Client: What surface does this minibinder cover on its target, a polyketide cyclase from Actinoalloteichus?

The target sequence is: MSLDGNADRIERDILIEAPPRVVGDLVSEPGWWINGGEITPHEIQADGDARVLVRDPEHGVFAVETVDSRPHEYIAFRWYGGPSEAGRVAALGPGNSTLVEFLLRPVGTSSVRLRVVESGFAELDETALLRRRMLDDNTEGWRQELAALHRHVGRTAR

The starting binder is: MDVSEEEFEELLEKMEAVKEEYERENGRKVRASLRERGFYYYALLYDENGELVDVQRIARRRYAR

Here is the predicted structure of the unmutated complex.
Amino acid sequence: MSLDGNADRIERDILIEAPPRVVGDLVSEPGWWINGGEITPHEIQADGDARVLVRDPEHGVFAVETVDSRPHEYIAFRWYGGPSEAGRVAALGPGNSTLVEFLLRPVGTSSVRLRVVESGFAELDETALLRRRMLDDNTEGWRQELAALHRHVGRTAR
Amino acid sequence: MDVSEEEFEELLEKMEAVKEEYERENGRKVRASLRERGFYYYALLYDENGELVDVQRIARRRYAR
């Protein structure tokens, strides 16, 4: 299949002027991006081996599943959004979730380049029109969340 | 849906506005329904044959307190 970058994936990259370990610890928290535009602590409840319920006071409860974790290098989660079904959601996979990947590359000792990739919108069990709107909305959402992360670590890494 | 009665009324008003604008611009009737996904509410517009013809984001989701 010939992939059009607009059709199935979001990719954003940012240089963060903070120690790689600080950024790595932050982005390893499941669902850290689930907020109203400012990085805040979340209440996290275990929901199986690799899945947690992330409670955000503004948006409610989300199931987030850790797919792969190589701390401070690469972290991958699945999430779909929308209220969690009381901890009874089957494993997250194609059709009911997108894949969110965070890639970290240290730049010296005091900076890190963070790349976020969200993909799998074309596989969601939704109409094509809704999948496209979700992709467009999340594209703007990642711009906002990466900016929020950058502001947050600038205030707290000192 | 976990929103206040006031917030729900606002969602319905926004959905109706989306429907009315579509009908004005396209010269045909549609039926609107509300869909919640991710952080957002969407208005889904269906034509007379039940086919989905438009999707518009109408609000960011708010959890009722």
């Amino acid at each position: 299949m010939s992939l059009d970058g607009n059709a199935d994936r979001i990719e954003r990259d940012i240089l963060i002027e903070a120690p790689p370990r600080v950024v790595g610890d932050l982005v390893s928290e499941p669902g850290w991006w689930i907020n109203g535009g400012e990085i805040t602590p979340h209440e996290i409840q275990a929901d199986g081996d690799a899945r947690v319920l992330v409670r955000d006071p503004e948006h409610g409860v989300f199931a987030v599943e850790t797919v792969d974790s190589r701390p401070h290098e690469y972290i991958a989660f699945r999430w779909y959004g929308g209220p969690s079904e009381a901890g009874r959601v089957a494993a997250l996979g194609p059709g009911n979730s997108t894949l969110v990947e965070f890639l970290l590359r240290p730049v010296g000792t005091s900076s890190v380049r963070l790349r976020v990739v969200e993909s799998g919108f074309a596989e969601l069990d939704e109409t094509a029109l809704l999948r496209r709107r979700m992709l467009d909305d999340n594209t703007e959402g990642w711009r906002q969340e990466l900016a929020a992360l950058h502001r947050h670590v600038g205030r707290t890494a000192r | 849906m976990d929103v206040s009665e006031e917030e729900f009324e606002e969602l319905l008003e926004k959905m109706e506005a989306v429907k009315e604008e579509y009908e004005r611009e396209n010269g045909r009737k549609v039926r609107a329904s509300l869909r919640e996904r991710g952080f957002y509410y969407y208005a889904l517009l269906y034509d007379e044959n039940g086919e989905l013809v438009d999707v518009q984001r109408i609000a960011r989701r708010r959890y009722a307190r």

Consultant: It covers a helical patch and neighboring strands and loops. The target's helix offers hydrophobic Leu129, Leu130 and Met134 beside charged Arg133 and Asp137, with Glu126 nearby. The binder's strands lie against this patch, while its loops reach the rings of target His59, Phe62 and Trp79. All structures and binding effects here, however plausible, are computed rather than measured.

Client: How does the binder fare with Phe39Ile/Tyr42Phe/Arg61Lys/Arg62Pro?

Consultant: Predicted affinity is far lower than at the start, and no reliable pose emerges. Originally, binder Phe39 rests against target Ile34, His59, Phe62 and Trp79, while binder Tyr42, Arg61 and Arg62 make polar contacts with target Asp137, His59 and Glu58, respectively. Disturbing any of these could contribute.

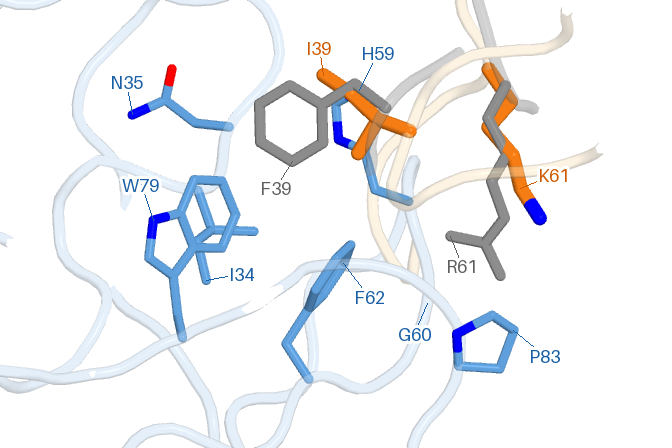
Phe39Ile/Arg61Lys is laid onto the earlier pose, with old side chains gray, new ones orange, and target residues, including His59, Phe62 and Trp79, blue. Only one of the repeated predictions is pictured each time, with dashes for its possible hydrogen bonds; a bond that most other predictions lack is treated as absent in the text.

Client: What about Phe39Leu/Leu52Arg/Arg62Lys/Tyr63Glu?

Consultant: This design also has far lower predicted affinity than the start and cannot be placed with confidence. It removes binder rings that meet target His59 and puts a negative charge where the binder touches target Glu58. Lost packing and repulsion are both possible causes.

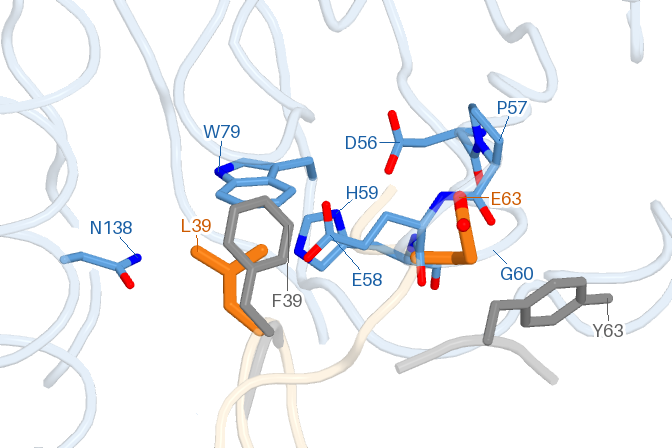
Phe39Leu/Tyr63Glu is overlaid on the earlier pose beside target Glu58, His59 and Trp79.

Client: And Arg35Phe/Phe39Asn/Tyr42His/Arg57Asn?

Consultant: Predicted affinity is much lower, with no dependable pose, so the start remains the running best. Binder Arg35 and Arg57 form salt bridges with target Glu126 and Asp137, which neutral replacements cannot do. Asparagine also seems poorly suited to the target's aromatic patch, though no change is isolated.

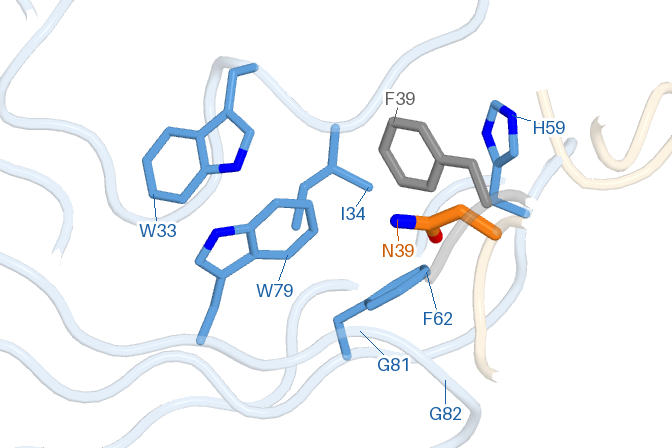
Phe39Asn is placed on the earlier pose among target Ile34, His59, Phe62 and Trp79.

Client: What does Leu52Val do?

Consultant: It gives far higher predicted affinity and becomes the running best. In this binder loop, leucine touches target Thr127 and Leu129, whereas valine touches only Thr127. The shorter side chain may fit more comfortably, but the contacts do not explain so large a gain.

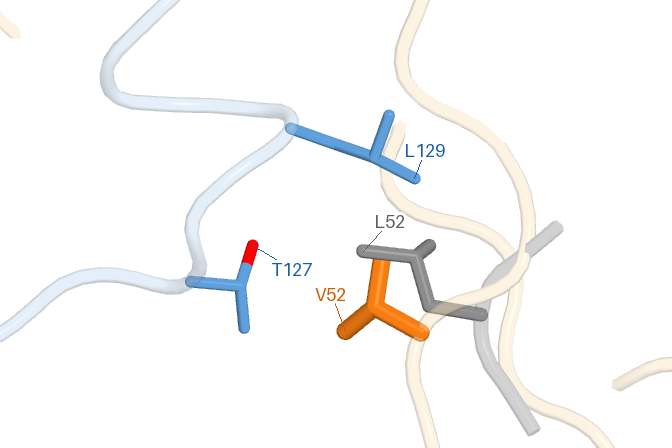
Leu52Val is shown with target Thr127 and Leu129.

Client: With Val52 carried forward, what happens with Phe39Tyr?

Consultant: Predicted affinity is far lower. The ring keeps its packing partners, and tyrosine adds a hydrogen bond to the backbone of target Trp33. Burying a hydroxyl among largely hydrophobic residues may cost more than that bond repays.

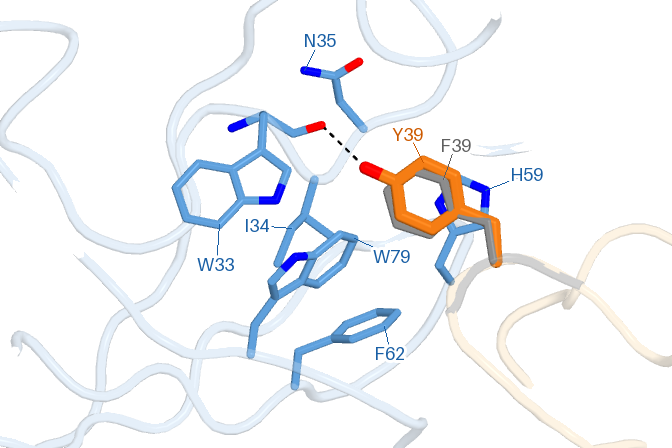
Phe39Tyr appears among target Trp33, Ile34, His59, Phe62 and Trp79.

Client: How does Arg57Met compare with the running best?

Consultant: Its predicted affinity is lower. Arginine on the binder's third strand lies against target Asp137 and forms a salt bridge, while methionine only grazes it. Other contacts shift, including loss of the bridge from binder Arg62 to target Glu58, but the missing positive charge is a likely cause.

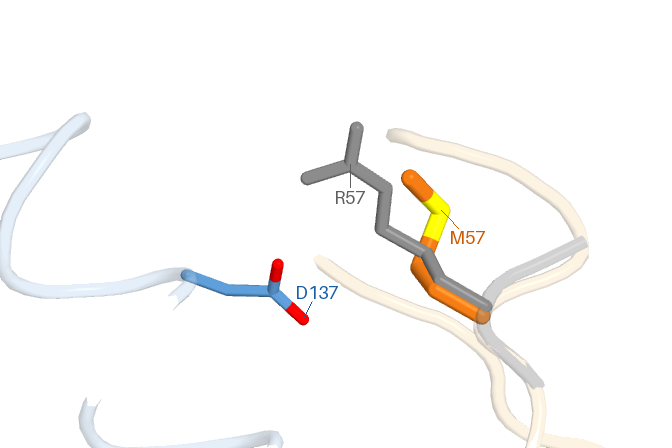
Arg57Met is shown beside target Asp137.

Client: What comes of Tyr42Ala/Arg60His?

Consultant: Much lower predicted affinity, and no trustworthy pose. In the running best, binder Tyr42 covers target Leu130, Arg133 and Met134, which alanine is probably too small to do. Histidine may also fall short of binder Arg60's reach to target Asn35, Glu58 and His59.

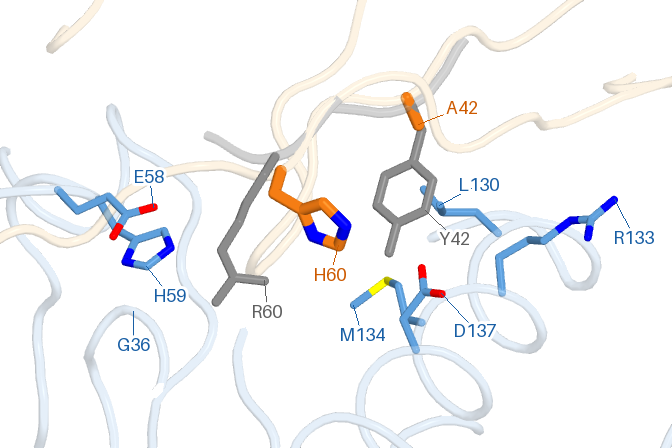
Tyr42Ala/Arg60His is laid onto the earlier pose near target Glu58, His59, Leu130 and Asp137.

Client: And Arg35Tyr/Tyr42Ile?

Consultant: Affinity is predicted to be far lower, and the binder's placement is uncertain. The first change removes the charge that pairs with target Glu126. The second keeps hydrophobic character against the target helix but offers no ring and no hydrogen bond to its Asp137.

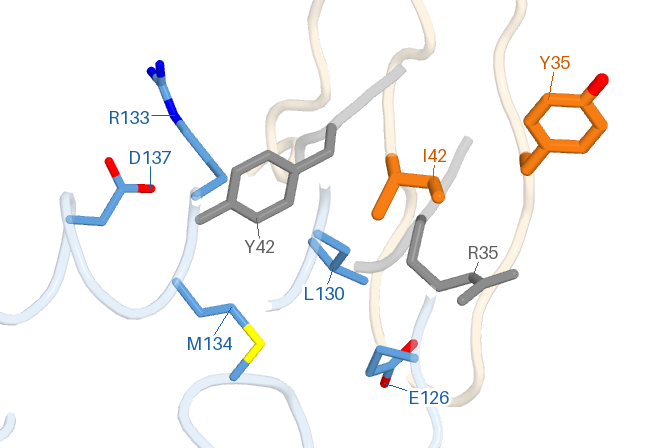
Arg35Tyr/Tyr42Ile appears with target Glu126, Leu130, Arg133 and Asp137.

Client: What about Tyr42Phe alone?

Consultant: Predicted affinity is again far lower. The ring, on the binder's second strand, still meets target Leu130 and Arg133, but loses contact with Met134 and the hydrogen bond to Asp137. Only the hydroxyl is removed, which suggests that its bond to the carboxylate matters greatly.

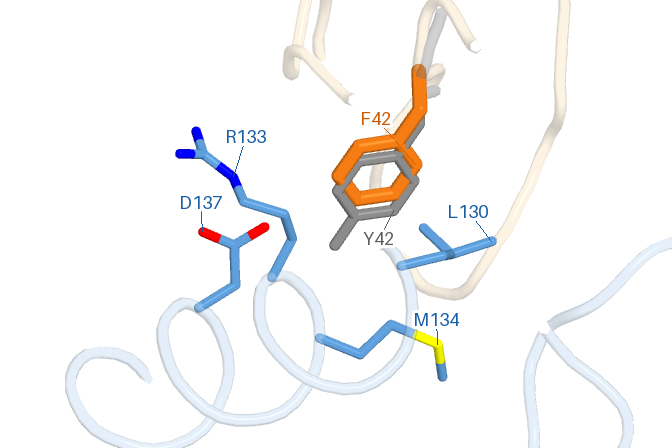
Tyr42Phe is shown against target Leu130, Arg133, Met134 and Asp137.

Client: How does Gly38Asn/Arg60Thr fare?

Consultant: Predicted affinity is higher, making this the running best. Binder Gly38 only brushes target Phe62, whereas asparagine in this loop rests on target Trp79 and hydrogen-bonds to the backbone of Gly81. Binder Thr60 gives up arginine's polar contacts, while binder Gln56 gains a hydrogen bond to target Arg133. The gains plausibly outweigh the loss, though neither change is seen alone.

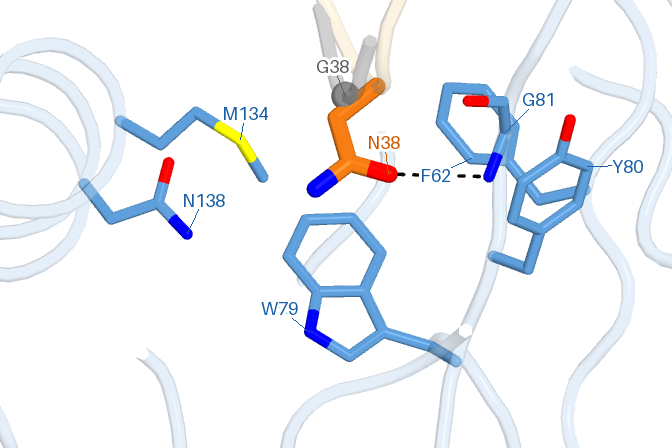
Gly38Asn appears beside target Phe62, Trp79 and Gly81.

Client: Keeping both, what follows from Tyr42His/Val55Ile/Thr60Gln/Arg61Lys?

Consultant: Far lower predicted affinity, without a convincing pose. Binder Tyr42 and Val55 both lie against target Leu130 and Arg133. Histidine may not reproduce tyrosine's hydrogen bond, and isoleucine may crowd the helix, but the effects cannot be separated.

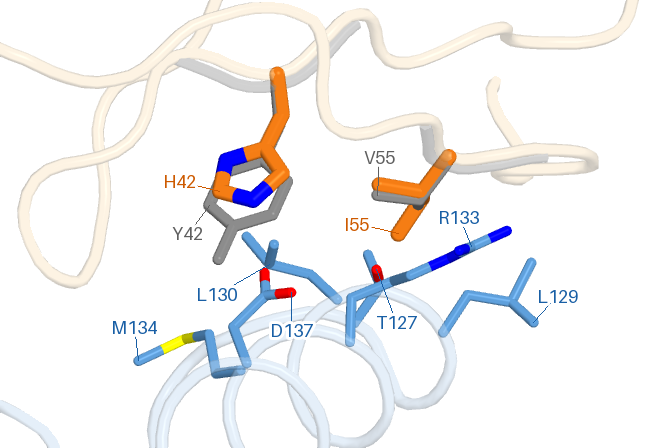
Tyr42His/Val55Ile is overlaid on the earlier pose with target Leu129, Leu130, Arg133 and Asp137.

Client: What about Val55Gly/Arg62Val?

Consultant: Predicted affinity is much lower, and the pose is unresolved. Binder Val55 nestles against target Leu129, Leu130 and Arg133; glycine removes that side chain and tends to destabilize strands. Binder Arg62 hardly reaches target Glu58 in the running best, so glycine seems the likelier cause.

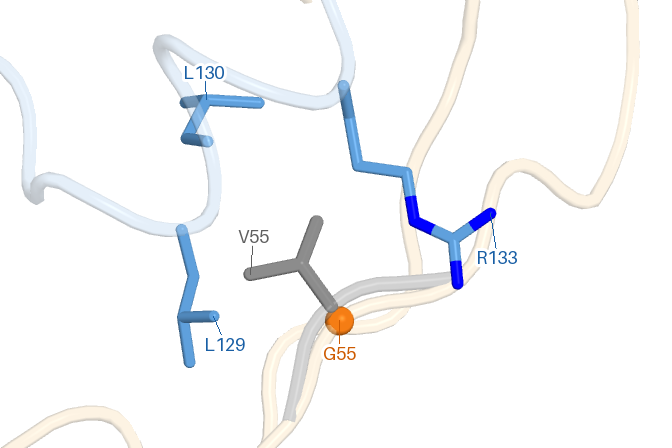
Val55Gly is placed on the earlier pose against target Leu129, Leu130 and Arg133.

Client: And Val55Ala/Arg61Pro?

Consultant: This pair gives far lower predicted affinity. Alanine keeps the backbone hydrogen bond to target Arg133 and touches both leucines, but no longer packs against that arginine. Proline loses binder Arg61's bond to the backbone of target His59 and may constrain the loop. Either could matter.

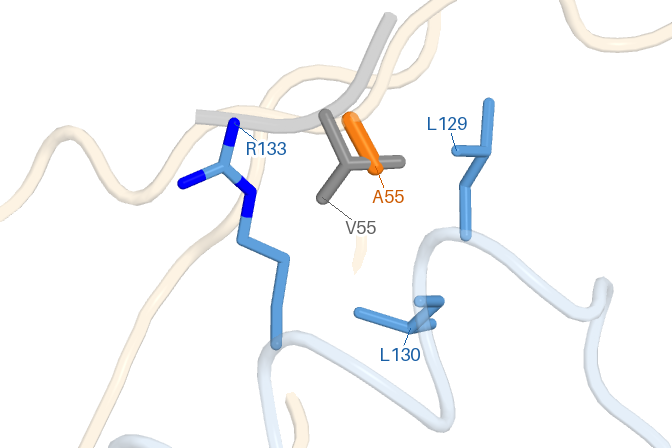
Val55Ala is shown with target Leu129, Leu130 and Arg133.

Client: What does Asp54Leu/Arg61Asn give?

Consultant: Its predicted affinity is far lower, with no well-defined pose. Binder Asp54 only skims target Leu129, so leucine there may remain exposed. Asparagine may be too short to replace binder Arg61's bond to target His59. Both explanations are tentative.

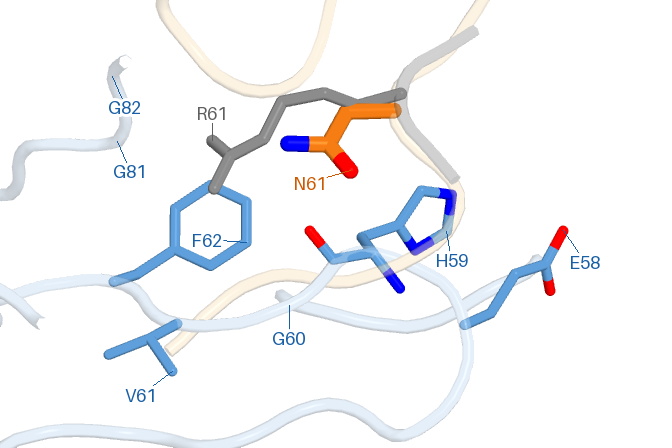
Arg61Asn is laid onto the earlier pose near target His59, Val61, Phe62 and Gly81.

Client: How about Glu36Leu/Phe39Met/Tyr40Trp/Thr60Arg?

Consultant: Predicted affinity is higher, and all these changes enter the running best. Binder Arg60 regains hydrogen bonds to target His59 and the backbone of Asn35. Binder Trp40 rests on target Asp137, as tyrosine does. Binder Met39 keeps target His59 and Phe62 but loses Ile34 and Trp79, and binder Leu36 loosens contact with target Gly82 and Pro83. Elsewhere, binder Asp2 bonds to target Ser84, and binder Arg61 settles against target His59 and Phe62. The gains may outweigh the lost packing, but no single change earns the credit.

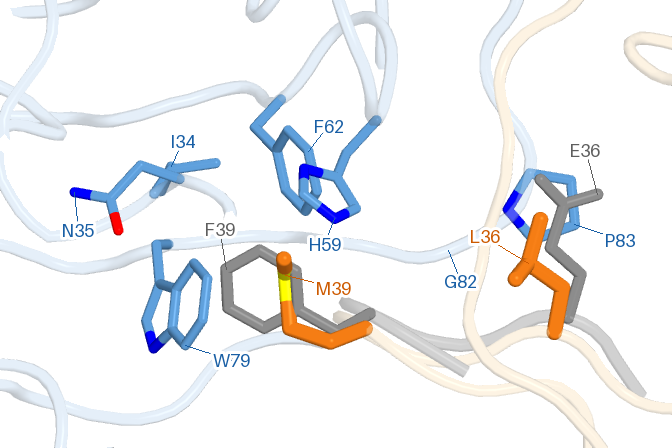
Glu36Leu/Phe39Met appears with target His59, Phe62, Trp79, Gly82 and Pro83.

Client: From there, what happens with Leu36Thr/Arg57His/Arg60Asn/Arg61Trp?

Consultant: Predicted affinity is far lower, and the pose shifts. Binder Thr36 meets target Gly82 and Pro83, but binder His57 replaces the salt bridge to target Asp137 with a hydrogen bond. Binder Asn60 and Trp61 make no lasting contact, whereas the arginines bond to target Asn35, His59, Val61 and Gly81. Long hydrogen-bond donors appear better suited to this exposed backbone.

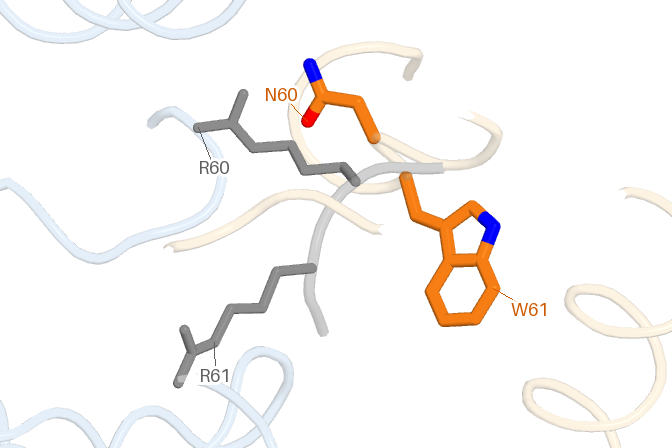
Arg60Asn/Arg61Trp is shown with the old binder laid onto the new pose and no target residue close enough to draw.

Client: And Leu36Glu/Arg37Pro/Arg60Lys/Arg62Lys?

Consultant: That design has lower predicted affinity. Binder Pro37 touches target Leu130 and Met134 but forfeits the salt bridge to Glu126, and may distort the binder's first strand. Binder Lys60 leans on target His59 without arginine's hydrogen bonds. Binder Glu36 gains packing with target Pro83, apparently too little to compensate, and binder position 62 remains marginal.

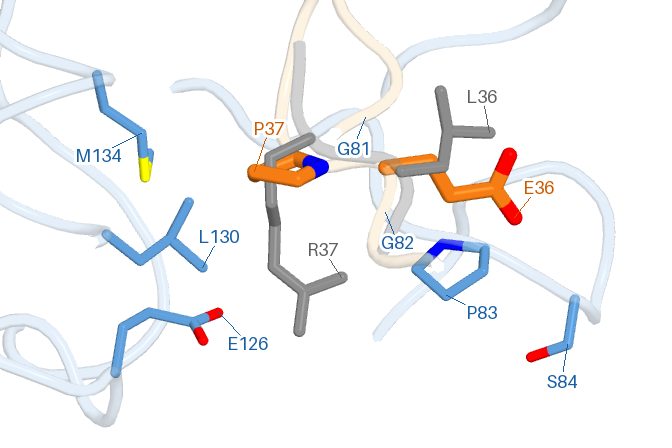
Leu36Glu/Arg37Pro appears beside target Pro83, Glu126, Leu130 and Met134.

Client: What does Tyr63Phe do?

Consultant: Predicted affinity is essentially unchanged, and the running best stays. This binder loop residue loses a hydrogen bond to target Arg55 but keeps its backbone bond to target Glu58 and its packing against His59 and Gly60. This hydroxyl seems dispensable.

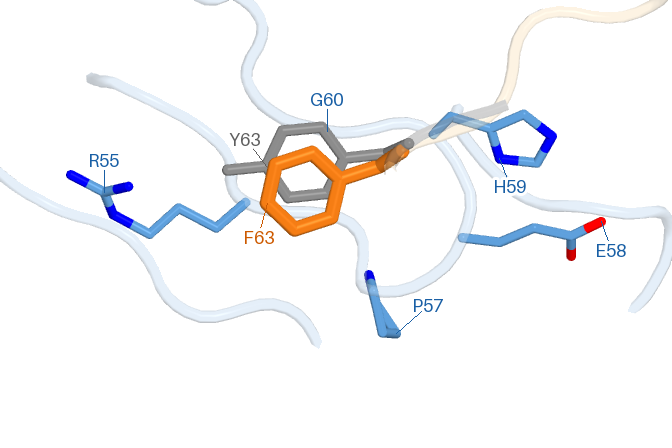
Tyr63Phe is shown with target Arg55, Glu58, His59 and Gly60.

Client: Which design is best overall?

Consultant: The one carrying Glu36Leu/Gly38Asn/Phe39Met/Tyr40Trp/Leu52Val, with binder Arg60 restored. Its predicted affinity is far higher than the start's, and its interface is modelled with confidence.

Its sequence is: MDVSEEEFEELLEKMEAVKEEYERENGRKVRASLRLRNMWYYALLYDENGEVVDVQRIARRRYAR

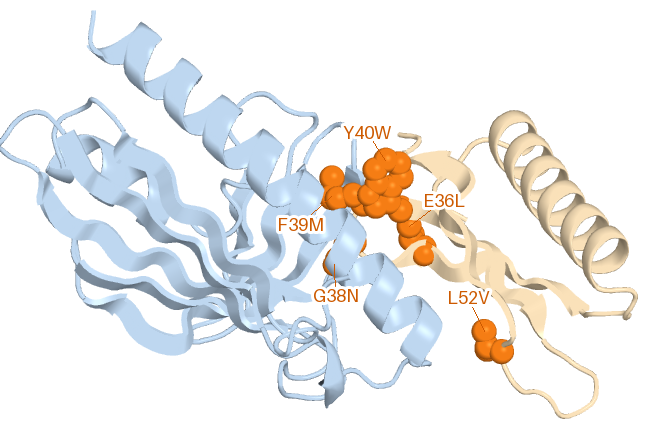
The whole final complex shows the target in pale blue and the binder in pale orange, with side chains that differ from the start as orange spheres.

Client: What does this target want from a binder?

Consultant: Along the target helix, the predictions favor binder Tyr42, with its hydroxyl bonded to target Asp137, positive Arg57 beside the same acid, and valine over leucine at binder position 52. Single changes support each of these. Combined changes suggest keeping binder Val55 against the target's leucines, and binder Arg35 and Arg37 near target Glu126.

Over the target's strands and loops, the predictions favor designs with binder Asn38, a nonpolar methionine or phenylalanine at 39, an aromatic ring at 40, and arginines at 60 and 61 reaching the target backbone, though this evidence is mostly from combinations. Either tyrosine or phenylalanine serves at binder position 63. The predictions argue against adding a hydroxyl to binder Phe39, removing it from Tyr42 or neutralizing Arg57, and, less certainly, against shrinking Val55 or placing proline at 37 or 61.